# Nanobody variants against bacterial arsenate reductase

Target, bacterial arsenate reductase: MYTIYGIKNCSTMKKAFTWLESEGLAYTFVDYAKQKPSLEDLQRWQAGFGELPVNKAGTTFRKFKEAYEAASAEEQAQLLIANPSALKRPILEGPGLLLKSFKAEEWAHHLIKS

Starting nanobody binder, numbered sequentially along the chain: QVQLVESGGGLVQPGGSLRLSCVDSRSSFSKSLKNWYRQAPGKERELVAALFTNGRAVYADSVKGRFTISRDNAKNTVYLQMRDLKPEDTAVYYCNLVPLYSSVQDPWGQGTQVTVSS

This is the structural model for those sequences.
């Protein structure tokens, strides 16, 4: 069972949903707009990725960039919880698995073990 | 059902001061990021100040040196002390608590109007 996080009306998210469904993979979608991540989620993602999964190129990040850059890692996680549209999407999580950004070949390598 | 209750807004002249308060009886106050946001007519809601759980604060560049966020954990109250107010500070101010250990979002309160008129 997989969990995919992100924003519902995003072209990259649509590609990820379509790919998962076409491969017959069961998943739960968590919409950042309805169910924000917890500090535990951010800590888990930071540990798994080696960094916080922030989208620094977006307009949302620009609104708090100076605060973010002045903040410690724990404080940065708090700012992202308050501003979840600045998080990277999709994030895919499952047993022994954590991926960010949709790339069909990468996801096939990890999820399709035939 | 009890909501976030902001108070302390009003009409002031440029250069004046106001102290906003916000009480939240519904949240895990000590384990939440405490925020003040503001929204001017026709604009998006924007972050003014954030108070981290370690007690350190950050501010929007437009209010640095003029605004101070603080809290009283025993009273579940967060404050925004505003000094040297300017016409561009005119907005509805919202307090917001962001629970760090829950995915549940708290609703926004009604806010408190601050009007700075020259």
């Amino acid at each position: 069972m997989y969990t995919i996080y992100g924003i519902k009306n995003c072209s990259t998210m649509k590609k990820a949903f379509t790919w998962l469904e076409s491969e017959g993979l069961a998943y739960t979608f968590v919409d950042y707009a309805k169910q924000k991540p917890s500090l535990e989620d951010l800590q888990r993602w930071q540990a798994g990725f080696g960094e916080l999964p922030v989208n620094k190129a977006g307009t949302t990040f620009r609104k708090f960039k100076e605060a973010y850059e002045a903040a410690s890692a724990e404080e940065q996680a708090q700012l992202l919880i308050a501003n979840p549209s600045a998080l990277k999407r999709p994030i895919l999580e499952g047993p022994g698995l954590l991926l960010k950004s949709f790339k069909a070949e990468e996801w096939a390598h990890h999820l399709i073990k035939s | 059902q009890v909501q976030l209750v902001e108070s302390g807004g009003g009409l002031v002249q440029p250069g004046g001061s106001l102290r906003l308060s916000c009480v939240d009886s519904r949240s895990s106050f000590s384990k939440s990021l405490k925020n003040w946001y503001r929204q001017a007519p026709g604009k998006e809601r924007e972050l003014v100040a954030a108070l981290f759980t370690n007690g350190r604060a950050v501010y929007a560049d437009s209010v640095k040196g003029r605004f101070t966020i603080s809290r009283d954990n025993a009273k579940n109250t967060v404050y925004l002390q505003m000094r040297d107010l300017k016409p561009e500070d005119t907005a509805v101010y919202y307090c917001n608590l962001v629970p760090l250990y829950s995915s549940v979002q708290d609703p926004w309160g009604q806010g408190t109007q601050v009007t700075v008129s020259s």

All structures and binding changes here are computed predictions, not experimental observations.

## 1. p.Leu33Met and p.Val104Ala

With the binder bearing p.Leu33Met and p.Val104Ala, the complex is likely far looser than with the current lead, the starting design. In the lead, Leu33 in CDR1 rests against target Gln78, while Val104 in CDR3 only grazes target Lys36. The variant has no reliable placement on the target, and neither mutation can be blamed individually.

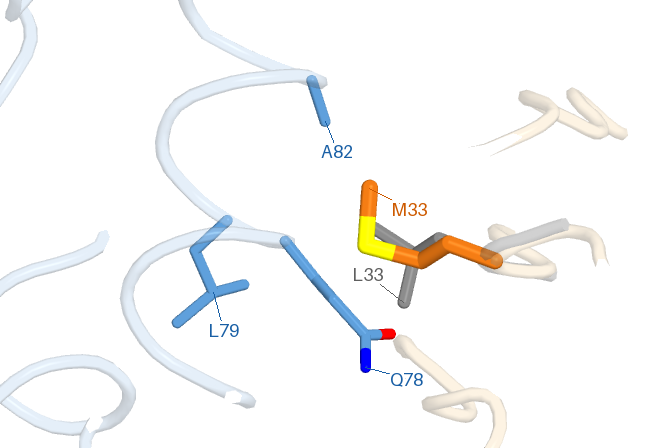
p.Leu33Met overlaid on the earlier pose near target Gln78, Leu79 and Ala82, with the old side chain gray, the new one orange and target residues blue. Here and below, any dashes link polar atoms that lie close in one sampled model; the discussion ignores those that don't recur across predictions.

## 2. p.Val58Ser

With p.Val58Ser in place, predicted binding is much weaker than for the current lead. Binder Val58 in CDR2 lies against target Ala67, and with serine no dependable pose emerges. A small hydroxyl side chain is probably a poor partner for alanine's methyl group.

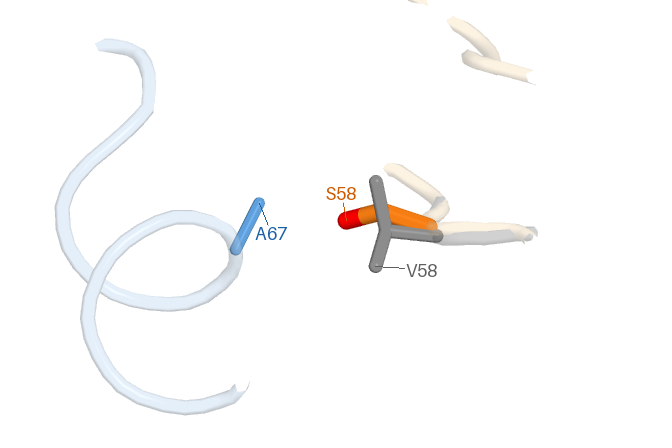
p.Val58Ser overlaid on the earlier pose beside target Ala67.

## 3. p.Phe52Glu

Carrying p.Phe52Glu, the binder is expected to bind far worse than the current lead. Its Phe52 in CDR2 covers target Glu75, Gln78 and Leu79 on a helix. Glutamate leaves the pose uncertain, plausibly because it removes a broad nonpolar surface and brings negative charge near target Glu75.

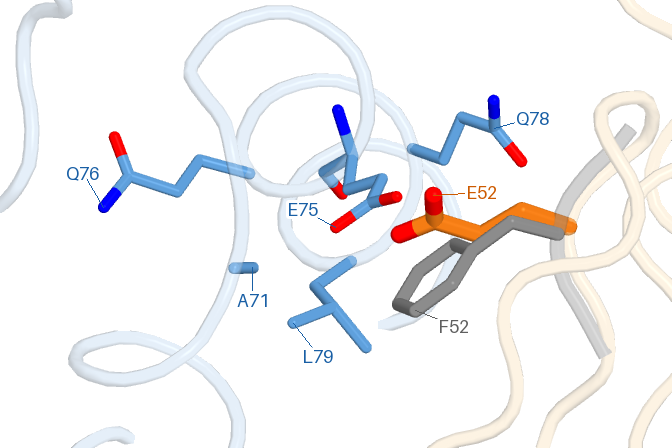
p.Phe52Glu overlaid on the earlier pose among target Ala71, Glu75, Gln76, Gln78 and Leu79.

## 4. p.Leu33Asn

The p.Leu33Asn change seems to hurt predicted binding badly. Leucine's contact with target Gln78 gives way to a complex with no settled geometry. Asparagine is similar in size but polar, which suggests that nonpolar character matters at binder position 33.

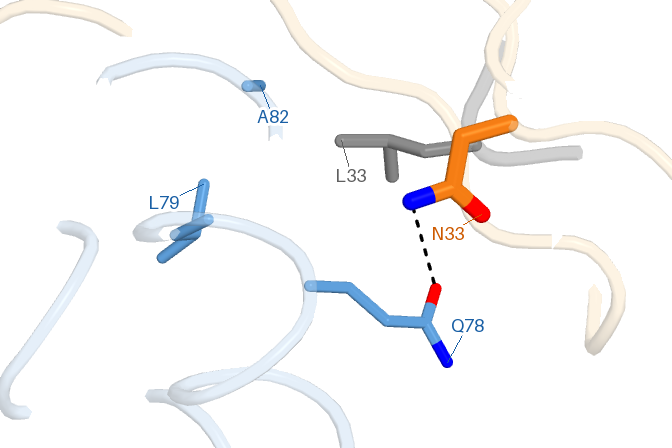
p.Leu33Asn with target Gln78, Leu79 and Ala82.

## 5. p.Leu33Tyr, p.Asn35Met and p.Phe52Ala

The binder with p.Leu33Tyr, p.Asn35Met and p.Phe52Ala is predicted to underperform the current lead by a wide margin. Its Leu33 and Phe52 both meet target Gln78 in the lead, while Asn35 in CDR1 just brushes target Ala82. The variant cannot be placed reliably. Losing the phenylalanine ring may contribute, but the effects are inseparable.

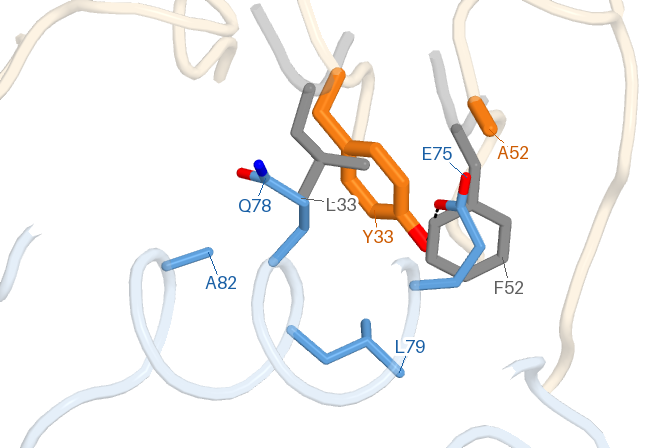
p.Leu33Tyr and p.Phe52Ala with target Glu75, Gln78, Leu79 and Ala82.

## 6. p.Phe52Arg and p.Pro99Trp

Together, p.Phe52Arg and p.Pro99Trp likely disfavor complex formation strongly, and no trustworthy pose results. Arginine could in principle pair with target Glu75, but may replace the ring poorly against target Leu79. Tryptophan adds bulk in CDR3, where the backbone of Pro99 hydrogen-bonds to target Lys36. Either could be responsible.

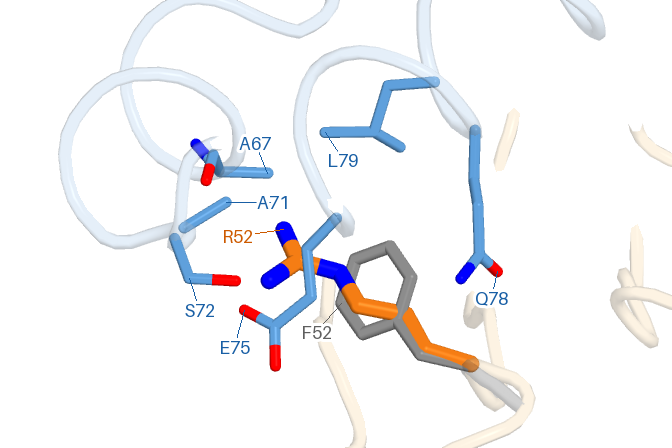
p.Phe52Arg overlaid on the earlier pose among target Ala67, Ala71, Ser72, Glu75, Gln78 and Leu79.

## 7. p.Val104Tyr

With the binder bearing p.Val104Tyr, the complex is likely about as tight as with the current lead. Like valine, tyrosine only skims target Lys36, so this side chain probably contributes little. Binder Gln105 gains a hydrogen bond to the backbone of target Tyr32 without evident benefit, and the mutation is not kept.

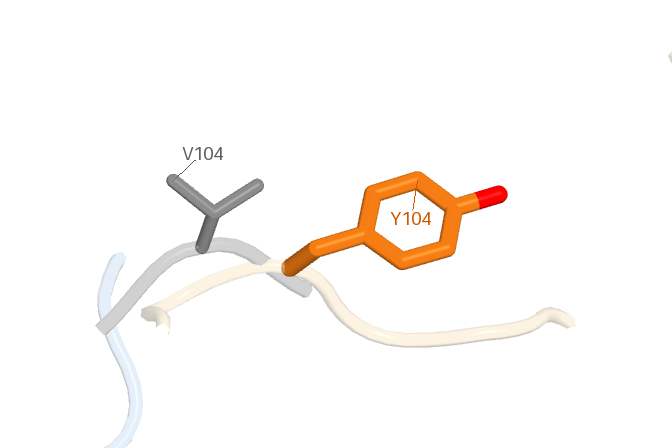
p.Val104Tyr, with no target residue close enough to be drawn.

## 8. p.Val58Asp

With p.Val58Asp in place, computed binding is far weaker than for the current lead. As with serine, replacing the valine that touches target Ala67 leaves no convincing pose. Both results suggest a need for nonpolar contact, and nearby target Glu66 may also repel aspartate.

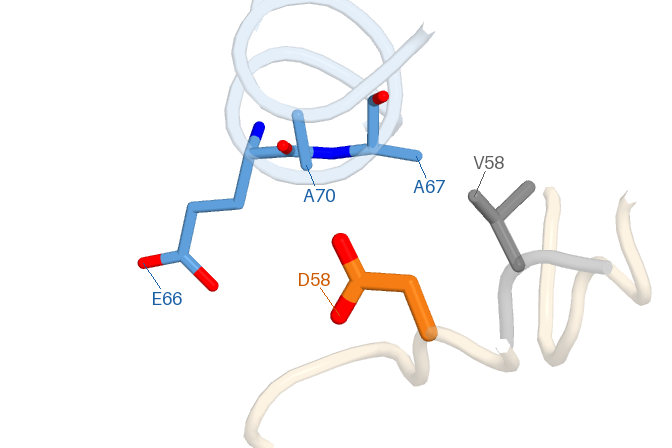
p.Val58Asp with target Glu66, Ala67 and Ala70.

## 9. p.Leu100Met, p.Ser103Thr and p.Gln105Val

Carrying p.Leu100Met, p.Ser103Thr and p.Gln105Val, all in CDR3, the binder is predicted to bind better than the current lead. Met100 preserves leucine's contacts with target Gln78 and Ile81 and its backbone hydrogen bond with target Leu39. Thr103 gives up serine's contact with target Gln35 and backbone bond with Lys36.

Val105 settles against target Lys34, which glutamine hardly reached, and binder Thr53 adds packing against target Gln78. Closer packing may explain the gain, though no mutation is isolated. All three enter the new lead.

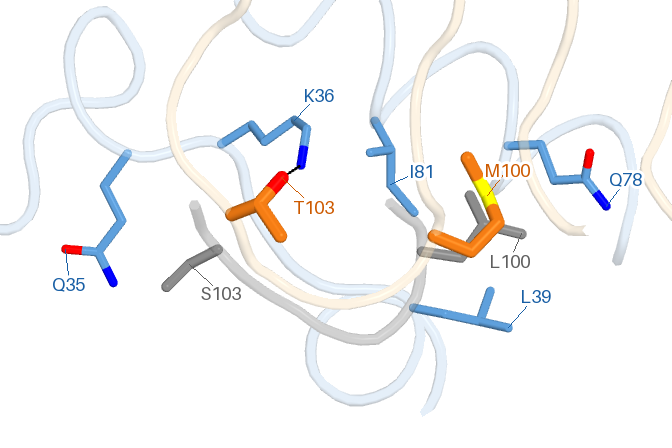
p.Leu100Met and p.Ser103Thr with target Gln35, Lys36, Leu39, Gln78 and Ile81.

## 10. p.Pro99Asp and p.Val105Tyr

The p.Pro99Asp and p.Val105Tyr changes seem to help predicted binding. Asp99 retains proline's backbone hydrogen bond to target Lys36. Where valine met only target Lys34, Tyr105 spreads across target Tyr32, Lys34, Gln35, Lys36 and Pro84 and hydrogen-bonds to the Tyr32 backbone.

An aromatic ring suits lysine's long carbon chain and proline's ring, although aspartate may also contribute near these positive charges. Binder Tyr37 loses a hydrogen bond to target Asn83, and binder Glu44 loses packing against target Lys63. Both mutations are carried forward.

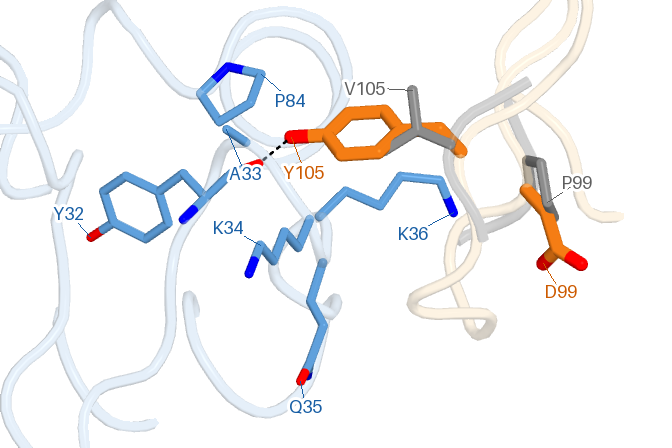
p.Val105Tyr and p.Pro99Asp with target Tyr32, Ala33, Lys34, Gln35, Lys36 and Pro84.

## 11. p.Ser102Ile and p.Tyr105Trp

The binder with p.Ser102Ile and p.Tyr105Trp is expected to roughly match the current lead. Ile102 keeps serine's backbone hydrogen bond to target Lys36. Trp105 keeps the bond to target Tyr32 but no longer lies against Tyr32 or Gln35. New contacts from binder Thr103 and Val104 to target Lys36 may compensate. The lead is unchanged.

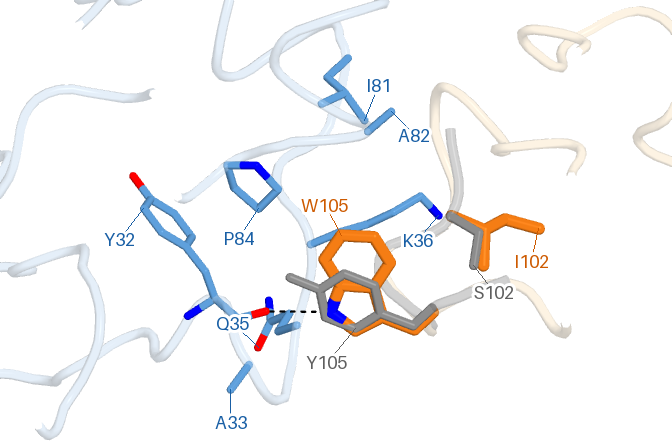
p.Tyr105Trp and p.Ser102Ile with target Tyr32, Ala33, Gln35, Lys36, Ile81, Ala82 and Pro84.

## 12. p.Val98Leu

The p.Val98Leu mutation likely leaves complex formation essentially unaffected. In CDR3, valine touches target Lys36, Ile81 and Ala82, whereas leucine retains only Ala82. Binder Thr103 gains contact with target Gln35, but binder Leu33, Arg56 and Tyr105 lose interactions with target Leu79, Ala70 and Pro84, respectively. These shifts do not readily explain the even outcome. Valine stays.

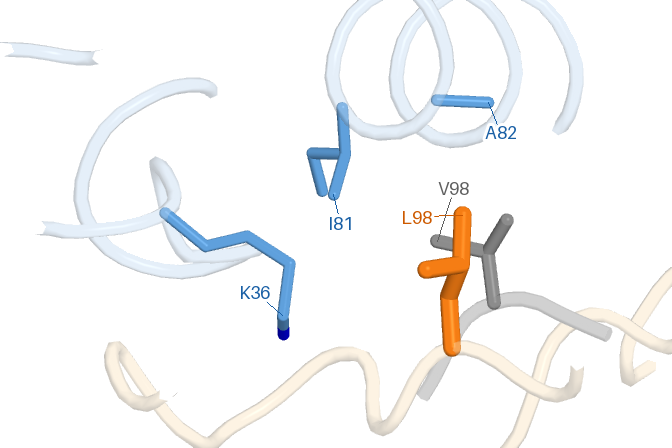
p.Val98Leu with target Lys36, Ile81 and Ala82.

## 13. p.Phe52His, p.Arg56Asn and p.Asp106Gln

With the binder bearing p.Phe52His, p.Arg56Asn and p.Asp106Gln, the complex is likely much looser than with the current lead. Neutral amides replace both Arg56 in CDR2, which forms a salt bridge with target Glu75, and Asp106 in CDR3, which forms one with target Lys36. Histidine also makes the ring facing target Leu79 smaller and more polar. Any of these could explain why no reliable pose is found.

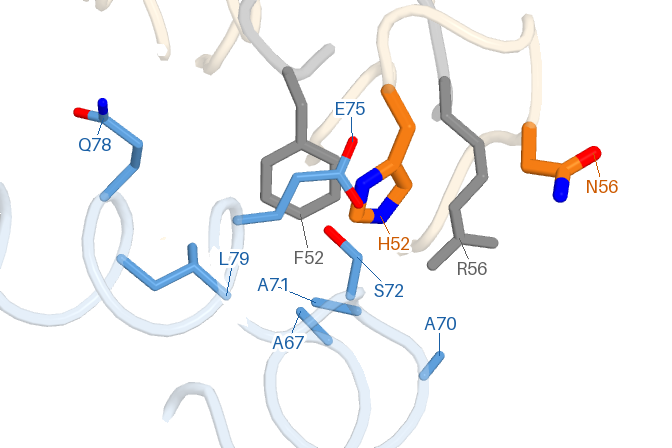
p.Phe52His and p.Arg56Asn with target Ala67, Ala70, Ala71, Ser72, Glu75, Gln78 and Leu79.

## 14. p.Phe52Trp and p.Tyr105Trp

With p.Phe52Trp and p.Tyr105Trp in place, modelled binding is weaker than for the current lead. Trp52 still meets target Glu75 and Leu79, but loses Ala71 and trades packing against Gln78 for a hydrogen bond. Binder Thr53 loses its hydrogen bonds to target Gln78, and binder Leu33 loses contact with target Leu79.

Trp105 no longer rests on target Tyr32 or Lys34. Since it was tolerated in variant 11, crowding at binder position 52 is the likelier cause, though unproven.

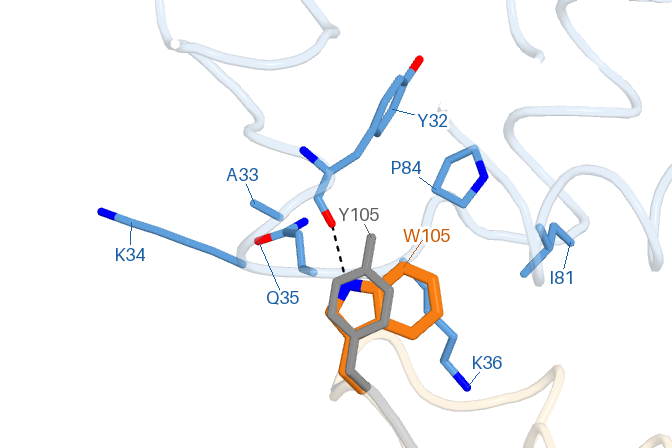
p.Tyr105Trp with target Tyr32, Ala33, Lys34, Gln35, Lys36, Ile81 and Pro84.

## 15. p.Tyr101Leu

Carrying p.Tyr101Leu, the binder is predicted to bind better than the current lead. Tyr101 in CDR3 leans on target Leu39, whereas leucine makes no lasting contact, and binder Met100 loses its backbone bond with that same target residue.

Meanwhile, binder Tyr105 gains a hydrogen bond to the backbone of target Gln35, and framework Glu44 regains packing against target Lys63. The local contacts do not explain the gain, but the smaller residue may let CDR3 settle better. This variant becomes the lead.

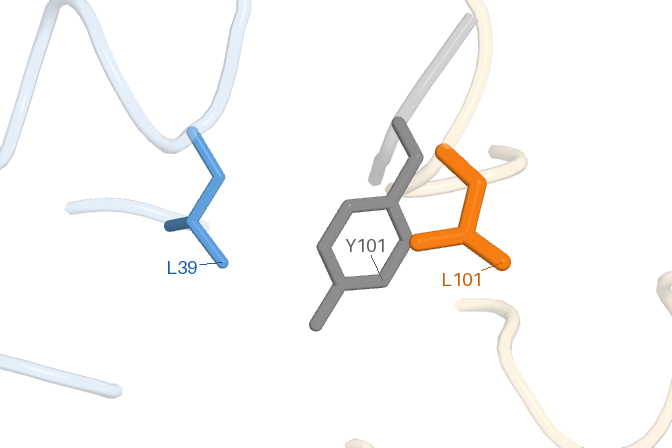
p.Tyr101Leu with target Leu39.

## 16. p.Leu33Phe, p.Thr53Asn and p.Tyr105Asp

The p.Leu33Phe, p.Thr53Asn and p.Tyr105Asp changes seem to hurt predicted binding severely. Phe33 keeps contact with target Gln78 and Leu79 and adds Ala82. In CDR2, Asn53 retains packing and its backbone bond to target Gln78 but lacks threonine's side-chain hydrogen bond. Asp105 holds none of tyrosine's contacts with the target loop or Pro84. That loss is a plausible main cause, but is not tested alone.

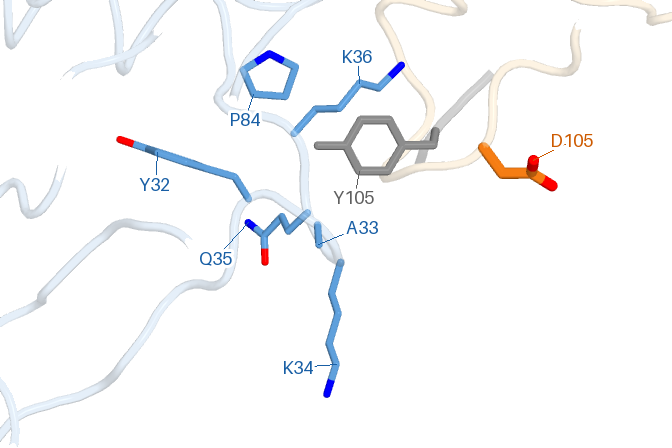
p.Tyr105Asp with target Tyr32, Ala33, Lys34, Gln35, Lys36 and Pro84.

## 17. p.Ala50Lys and p.Val104Pro

The binder with p.Ala50Lys and p.Val104Pro is predicted to fall far short of the current lead. Ala50 in CDR2 and Val104 scarcely reach target Leu79 and Lys36, respectively, yet the variant has no dependable pose. Lysine may force bulk and charge against a nonpolar surface, or proline may distort CDR3.

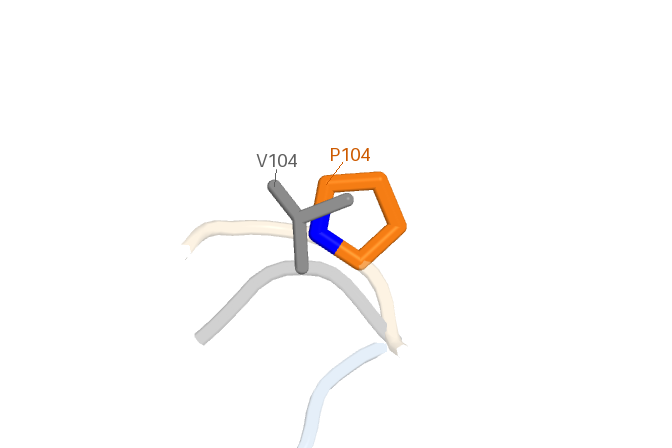
p.Val104Pro overlaid on the earlier pose, with no target residue close enough to be drawn.

## What the target favors

Variant 15 is the best design overall and is predicted to bind far better than the start. It carries p.Pro99Asp, p.Leu100Met, p.Tyr101Leu, p.Ser103Thr and p.Gln105Tyr.

Final sequence: QVQLVESGGGLVQPGGSLRLSCVDSRSSFSKSLKNWYRQAPGKERELVAALFTNGRAVYADSVKGRFTISRDNAKNTVYLQMRDLKPEDTAVYYCNLVDMLSTVYDPWGQGTQVTVSS

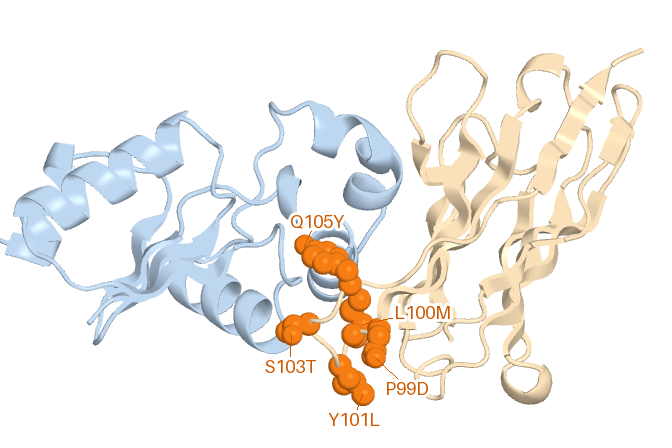
The final complex, with the target pale blue, the binder pale orange and side chains that differ from the start as orange spheres.

Against the target's helices, the predictions favor nonpolar binder side chains: Leu33 and Phe52 at target Gln78 and Leu79, Val58 at Ala67 and Ala70, and methionine or leucine at position 100 for Gln78 and Ile81. Around these, binder Thr53 hydrogen-bonds to target Gln78, binder Asn54 and Arg56 engage target Glu75, and binder Glu44 pairs with target Lys63.

At the target loop from Tyr32 to Lys36, they favor a large aromatic at binder position 105, with Asp106 and the CDR3 backbone engaging target Lys36. Leucine is preferred to tyrosine at binder position 101, despite making less contact.

The predictions argue against small polar or acidic replacements at binder positions 33, 52 and 58, and every variant that replaces Phe52 fares worse. Evidence from combined mutations also cautions against losing the ring at 105, removing the salt bridges, or placing lysine at 50 or proline at 104.